A tryptophan set in a helix, next to a long loop rich in hydrophobic side chains, marks this site on a bacterial PemK/MazF family toxin from a type II toxin-antitoxin system. The binder is a nanobody of 124 residues, and numbering runs sequentially along each chain.

Target sequence: MPSTTTYEFGNVLLVPFPLSDQSTNKKRPAVVISSGAYHQAHPDLILIAVTSQISTPRFGDLIIQDWQSAGLLKASMIKPAITTIEQKLVIRKLGTLQSSDQQDLHQLLQTILGI

Starting nanobody: QVQLQESGGGLVQPGSSLRLSCAASGFNFSGYFMHWVRQAPGKGPEWVSSISSEPGTTNYATSVKGRFSISRDNPSKTLYLQMNSLRPEDSAVYYCARFSFVTGDGLLGPGDYRGQGTQVTVSS

Structure prediction before any mutation:
């Protein structure tokens, strides 16, 4: 039952936003950056933050070019805020980044993670 | 080949207005976020404004908000920057750019596309 829901790199998910006040029931989009192999071996996802508050682009920011096809309601960017959550805490899958946005995300991760 | 060509710069007095244009070719212009970036002598590139593909969401650096307006005309593949109430600190080469992410302190790094720029000089 938990193993029948699978996530992959580039999935856009709605997740509980980790705030210092855990009593707040805020929900935010995020993008999966962990591999299917990781998801099979661990109960967690590794996610990178998404925001619709587009501002001055900084080192580590990524503009999502095709946010509509990815299931986002507004023009959005990826911020270099990486976190983990348990897979069971995912609220909803919104969609998947298009291939060109996934390629940009690969480049971003290589740039910010030192790999 | 992606090509971007800026025009409309010049020498003006403080308080003046200018409208910059950017002619785009070689890609599906309407499908991309477009940006204006400027670079003053001896300084790194500074992001000025962005406009999304459709339906055109706009964003501005705090230094230009309320004075500059970005727009696009997708049928003519043209990006615009209306610059009002120009100040000496707005003096720079202005570049039209297409990029998805920032690398280092240079918004116009490898893999980014930009034109040759148009000079804006604001002086009394």
């Amino acid at each position: 039952m938990p193993s029948t829901t699978t996530y992959e790199f580039g999935n856009v998910l709605l997740v509980p936003f980790p705030l210092s006040d855990q009593s707040t029931n805020k929900k935010r989009p995020a993008v999966v950056i962990s591999s299917g192999a990781y998801h099979q071996a661990h109960p967690d996802l590794i996610l990178i933050a998404v925001t619709s508050q587009i501002s001055t682009p900084r080192f580590g920011d990524l503009i999502i070019q095709d946010w509509q096809s990815a299931g986002l309601l507004k023009a959005s960017m990826i911020k270099p805020a990486i976190t983990t959550i348990e897979q069971k805490l995912v609220i909803r899958k919104l969609g998947t980044l298009q291939s060109s946005d996934q390629q940009d995300l690969h480049q971003l991760l290589q740039t910010i993670l030192g790999i | 080949q992606v090509q971007l060509q800026e025009s409309g710069g010049g020498l003006v007095q403080p308080g003046s207005s200018l409208r910059l244009s950017c002619a785009a070719s070689g890609f599906n212009f309407s499908g991309y976020f477009m940006h204006w970036v400027r670079q003053a002598p001896g300084k790194g590139p500074e992001w000025v404004s962005s406009i999304s593909s459709e339906p055109g969401t706009t964003n501005y650096a705090t230094s230009v908000k309320g004075r500059f307006s970005i727009s696009r005309d997708n049928p003519s593949k043209t990006l615009y920057l209306q610059m009002n109430s120009l100040r000496p600190e707005d003096s720079a080469v202005y570049y039209c750019a297409r990029f998805s992410f920032v690398t280092g302190d240079g918004l116009l790094g490898p893999g980014d596309y930009r034109g040759q720029g148009t000079q804006v000089t604001v002086s009394s």

Every structure and every shift in binding described here is computed, not measured. At the start, the binder's Phe33 in CDR1 lies against the target's Ile54, Ile63 and Ala75, while CDR3 follows the target loop, pairing its Ser100 backbone with that of Ile63. Each step makes one change to the incumbent, the best design so far.

Does T103I, at a CDR3 threonine that only grazes the target's Phe59, make the association less stable? Yes, it is predicted to be less stable. The variant cannot be placed reliably on the target, so its contacts offer no explanation.

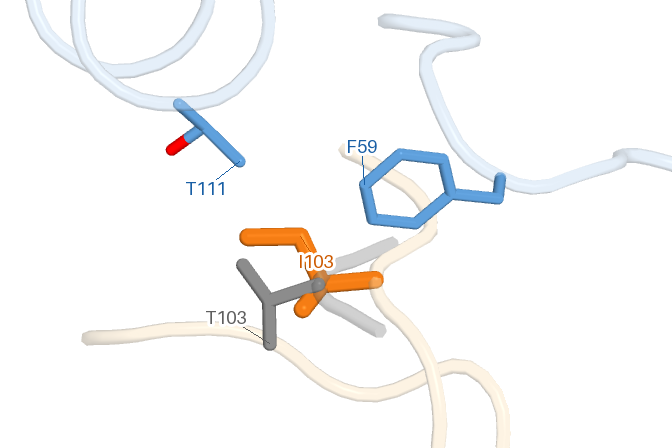
T103I beside Phe59 and Thr111, with the old side chain gray, the new one orange and target residues blue. These views use one predicted model apiece and draw its polar contacts as dashes; the text follows the consensus of the predictions, so the two can differ.

The binder's Phe33 adds a backbone hydrogen bond with the target's Gln65 to its hydrophobic contacts, so how does F33M change binding? It erodes predicted binding, and no dependable pose emerges. Methionine is greasy too, but probably cannot replace a broad, rigid ring.

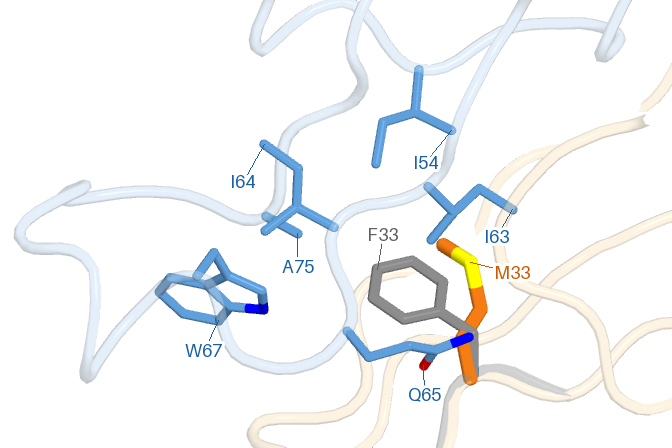
F33M laid onto the earlier pose, among target Ile54, Ile63, Gln65, Trp67 and Ala75.

Does P55V, at a CDR2 proline with no lasting target contact, make the binder stickier? No, it is modelled as less sticky, with an uncertain placement. The proline may help indirectly by shaping its loop.

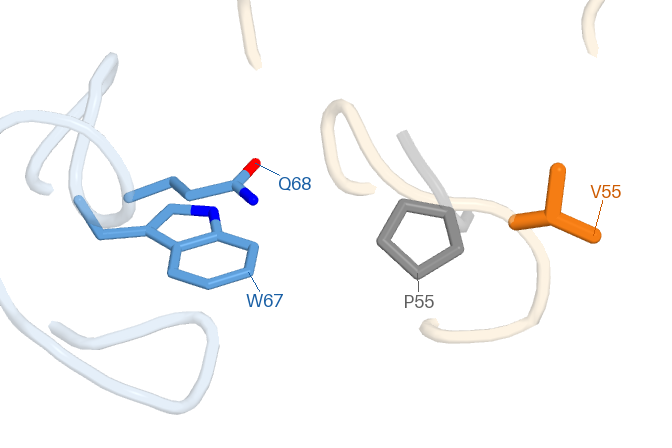
P55V with target Trp67 and Gln68.

Phe99 in CDR3 just brushes the target's Ile63 and Gln65. Does F99N destabilize the association? Yes, the computed association is far less stable, with no settled pose. Such light contacts hardly explain the loss, so the ring may support CDR3 itself.

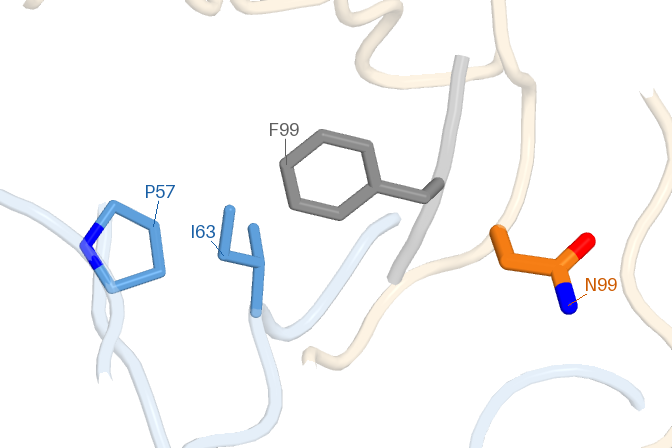
F99N with target Pro57 and Ile63.

What does T103P, at the threonine skimming the target's Phe59, do to binding? It sharply erodes predicted binding and leaves the pose unresolved. Proline restricts the backbone and removes its amide hydrogen, which this part of CDR3 may not tolerate.

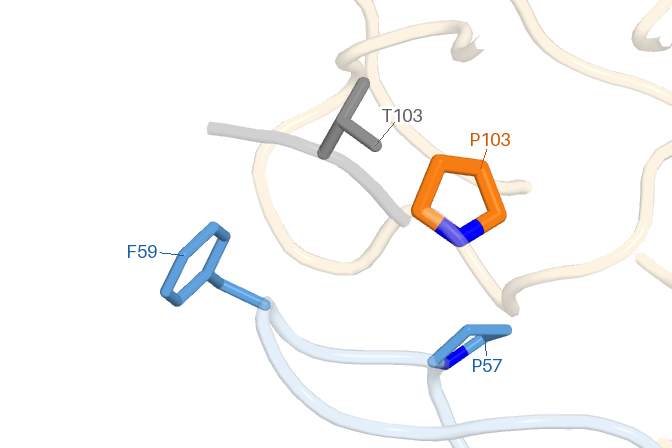
T103P laid onto the earlier pose, near target Pro57 and Phe59.

Does F99L, which puts leucine in place of the ring near the target's Ile63 and Gln65, make the binder stickier? No, it is expected to be far less sticky, and its position is unclear. Since asparagine also fares badly, aromatic size or shape seems to matter beyond hydrophobicity alone.

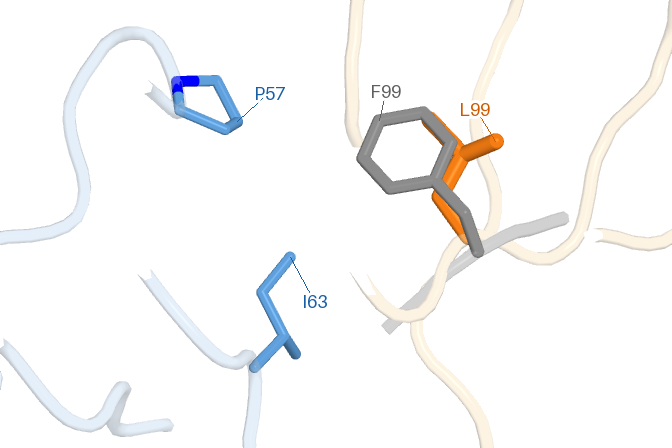
F99L with target Pro57 and Ile63.

Ser53 in CDR2 has no consistent partner on the target. Does S53N make the association less stable? No, it is predicted to become more stable, and this variant is the new incumbent. Asn53 hydrogen-bonds to the target's Trp67 and the backbone of Gln65, probably because its amide reaches farther than a serine hydroxyl.

Elsewhere, the binder's Asn59 gains a hydrogen bond to the target's Ile54 backbone and its Phe99 meets the target's Pro57, while its Phe33 loses contact with Ile54.

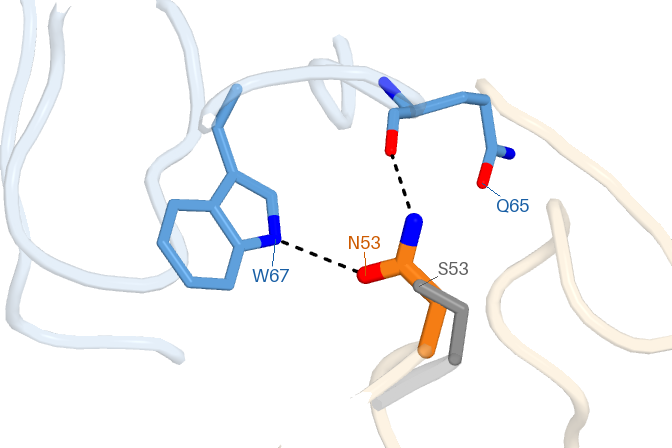
S53N with target Gln65 and Trp67.

How does N59S change binding, given that this CDR2 asparagine rests on the target's Ile54 and bonds to its backbone? It boosts predicted binding and is carried forward with S53N. Serine makes the same contacts, so they do not explain the gain, though a shorter side chain may be easier to hold in place.

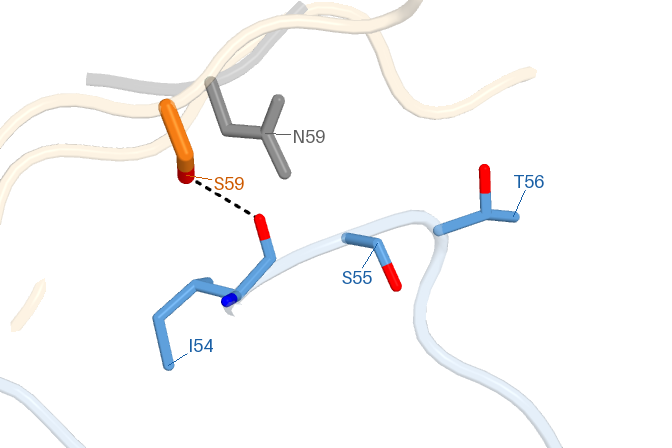
N59S with target Ile54, Ser55 and Thr56.

In the S53N/N59S incumbent, Thr103 still only skirts the target's Phe59. Does T103I make this binder stickier? No, it is computed to be far less sticky. Isoleucine does press against Phe59, but the binder's Tyr32 comes away from the target's Gln65, suggesting that the added contact disturbs the fit elsewhere.

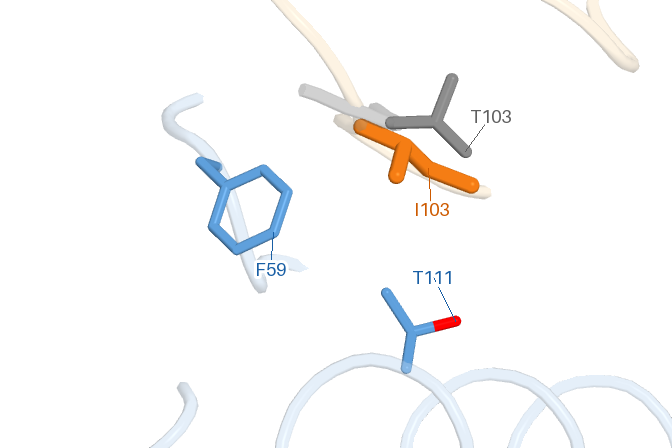
T103I with target Phe59 and Thr111.

The binder's Phe33 now nestles among the target's Ile63, Gln65, Trp67 and Ala75. Does F33T loosen the association? Yes, the modelled association is far less stable, and no trustworthy pose remains. Threonine is probably too short to cover this patch.

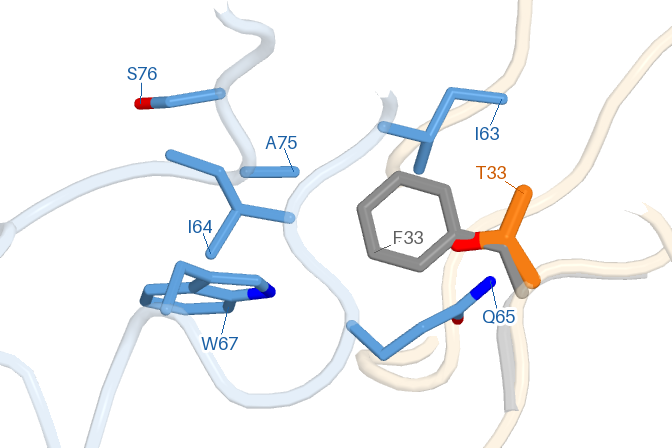
F33T among target Ile63, Gln65, Trp67 and Ala75.

How does S52I, at a CDR2 serine in faint contact with the target's Trp67 and Ala75, affect binding? It severely erodes predicted binding. The complex is too uncertain to inspect, but a bulky, branched side chain may not fit where serine does.

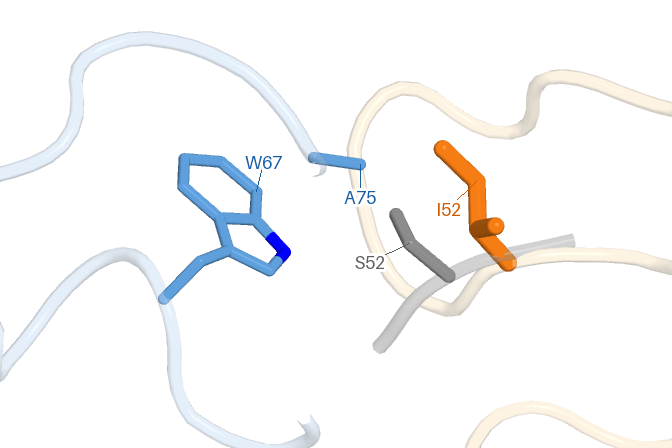
S52I with target Trp67 and Ala75.

Does G104D, at a CDR3 glycine on the fringe of the target's Phe59, make the binder stickier? No, it is predicted to be far less sticky. The aspartate leans on Phe59, and the binder's Phe99 parts from the target's Pro57. A charge against a nonpolar ring may be costly, as may losing glycine's backbone freedom.

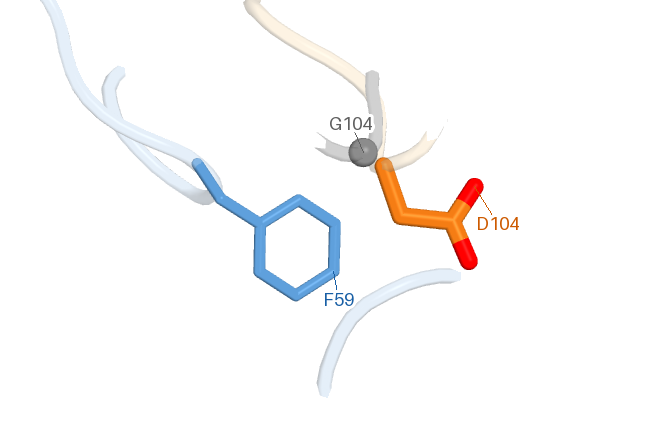
G104D with target Phe59.

Does F33S, replacing the ring that meets the target's Ile63, Gln65, Trp67 and Ala75, make the association less stable? Yes, far less stable in the prediction, with no clear pose. Methionine, threonine and serine all fall short here, which points to a need for a large, flat hydrophobic surface.

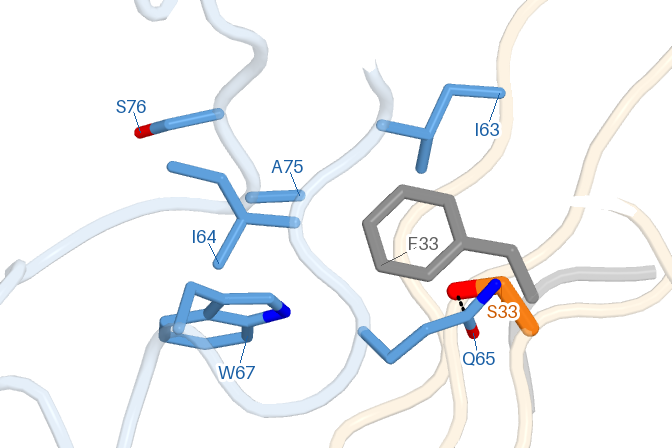
F33S among target Ile63, Gln65, Trp67 and Ala75.

Besides its backbone pairing with Ile63, the binder's Ser100 hydrogen-bonds to the target's Gln65 and Asp104. What does S100D do to binding? It greatly erodes computed binding, and the binder has no well-defined position. The likely cause is that a hydrogen-bond donor gives way to a negative charge beside the acidic Asp104.

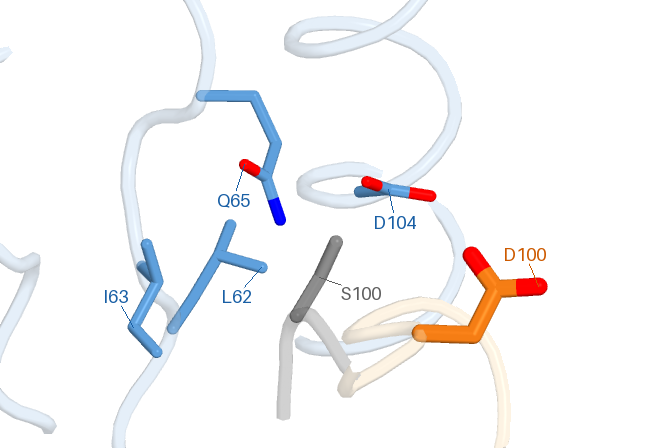
S100D laid onto the earlier pose, with target Leu62, Ile63, Gln65 and Asp104.

Does E54G, at a CDR2 glutamate that just reaches the target's Gln68, make the binder stickier? No, it is expected to be less sticky. Glycine keeps no regular contact with the target and may also leave the loop too flexible.

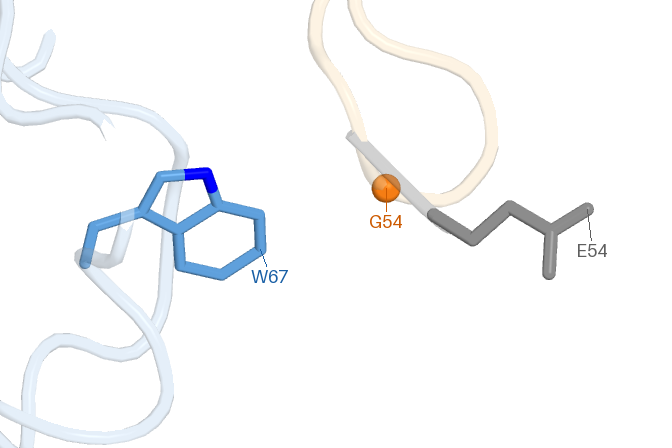
E54G with target Trp67.

Does T103M, at the threonine bordering the target's Phe59, destabilize the association? Yes, it is modelled as far less stable. Methionine only brushes the target's Phe59 and Thr111, and the binder shifts: its Phe101 gains the target's Leu108, while its Ser59 stops resting against the target's Ile54. With isoleucine and proline also losing, this position seems to prefer a small polar residue.

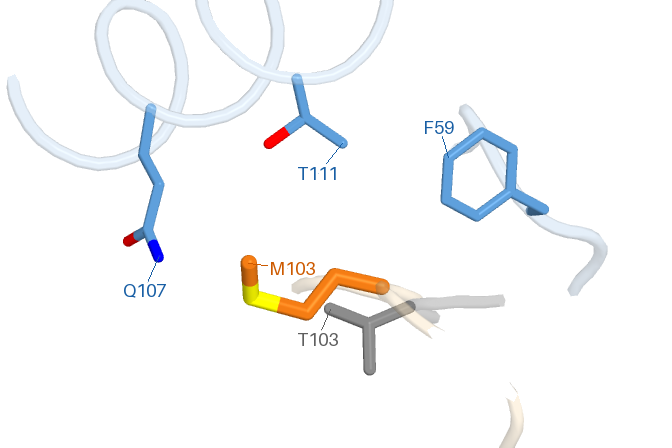
T103M with target Phe59, Gln107 and Thr111.

How does N53Y change binding, when the binder's Asn53 hydrogen-bonds to the target's Trp67 and Gln65 backbone? It erodes predicted binding heavily, leaving no credible pose. Serine appears too short for this spot and tyrosine too large, while asparagine seems to put a polar group at a suitable distance.

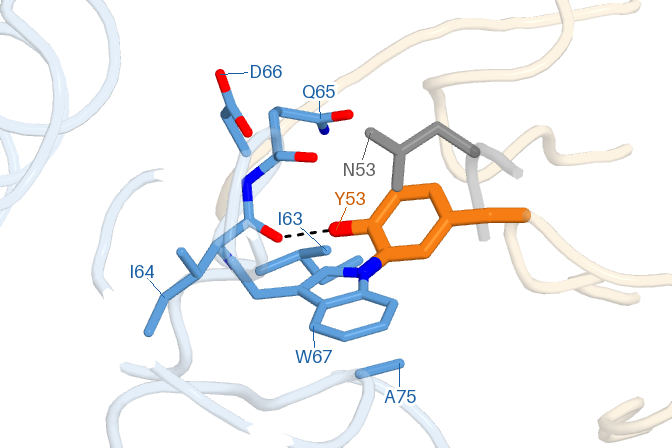
N53Y among target Ile63, Gln65, Asp66, Trp67 and Ala75.

Does E54D, shortening the glutamate at the edge of the target's Gln68, make the binder stickier? Yes, it is predicted to be stickier, and it becomes the incumbent. The aspartate settles against the target's Trp67 and the binder's Thr57 meets the target's Ile54, although the binder's Asn53 gives up its bond to the Gln65 backbone. Taken with the glycine result, this suggests that a short side chain fits beside Trp67 better than a long one or none.

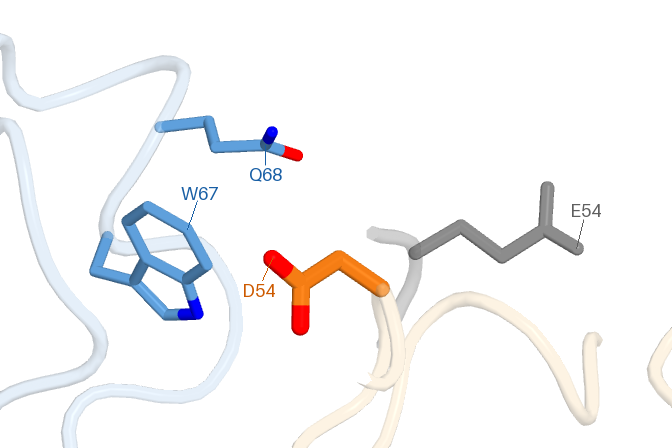
E54D with target Trp67 and Gln68.

Phe101 in CDR3 lies against the target's Leu62, Asp104 and Gln107. Does F101N make the association less stable? Yes, the computed association is far less stable, and its geometry is uncertain. A small amide probably cannot cover Leu62 and the neighboring helix as the ring does.

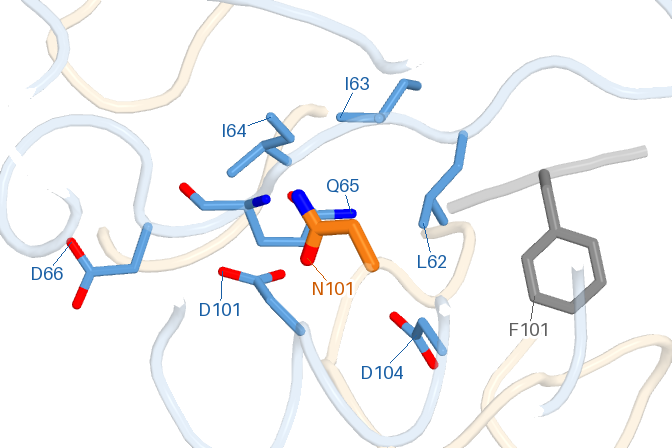
F101N laid onto the earlier pose, near target Leu62, Ile63, Gln65 and Asp104.

The best design of the series carries S53N/E54D/N59S, all in CDR2. It is predicted to bind far better than the start, and its interface is modelled with confidence.

Final nanobody: QVQLQESGGGLVQPGSSLRLSCAASGFNFSGYFMHWVRQAPGKGPEWVSSISNDPGTTSYATSVKGRFSISRDNPSKTLYLQMNSLRPEDSAVYYCARFSFVTGDGLLGPGDYRGQGTQVTVSS

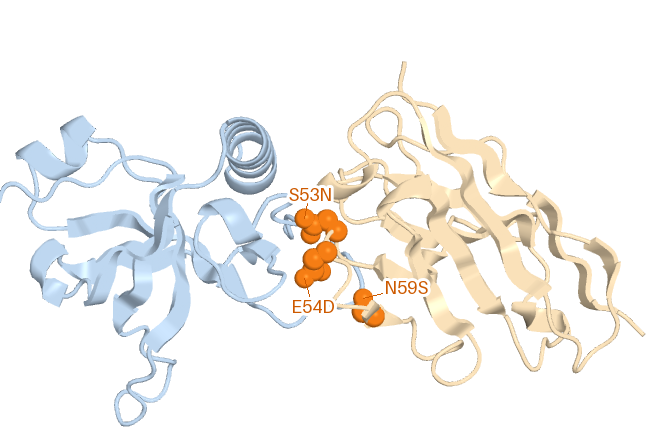
The whole final complex, with the target pale blue, the binder pale orange and the changed side chains as orange spheres.

For this target, the predictions favor a binder built around aromatic rings. Its Phe33 covers the target's Ile54, Ile63, Gln65, Trp67 and Ala75, its Phe99 meets Pro57, and its Phe101 lies over Leu62, Asp104 and Gln107. Position 100 wants a small hydrogen-bond donor such as serine, pairing with the target's Ile63 backbone and bonding to Gln65 and Asp104. The binder's Tyr32, Trp47 and Val102 add further contact with the target loop, though their preferences are untested.

In CDR2, compact polar side chains are favored: asparagine at 53 to hydrogen-bond with the target's Trp67, aspartate at 54 to lie against it, and serine at 59 beside the target's Ile54. The predictions argue against replacing the interface phenylalanines, putting bulky residues at binder positions 52 or 53, or placing an acid at 100 or 104. They also favor keeping the binder's Pro55 and Thr103, even though these make little or no contact with the target.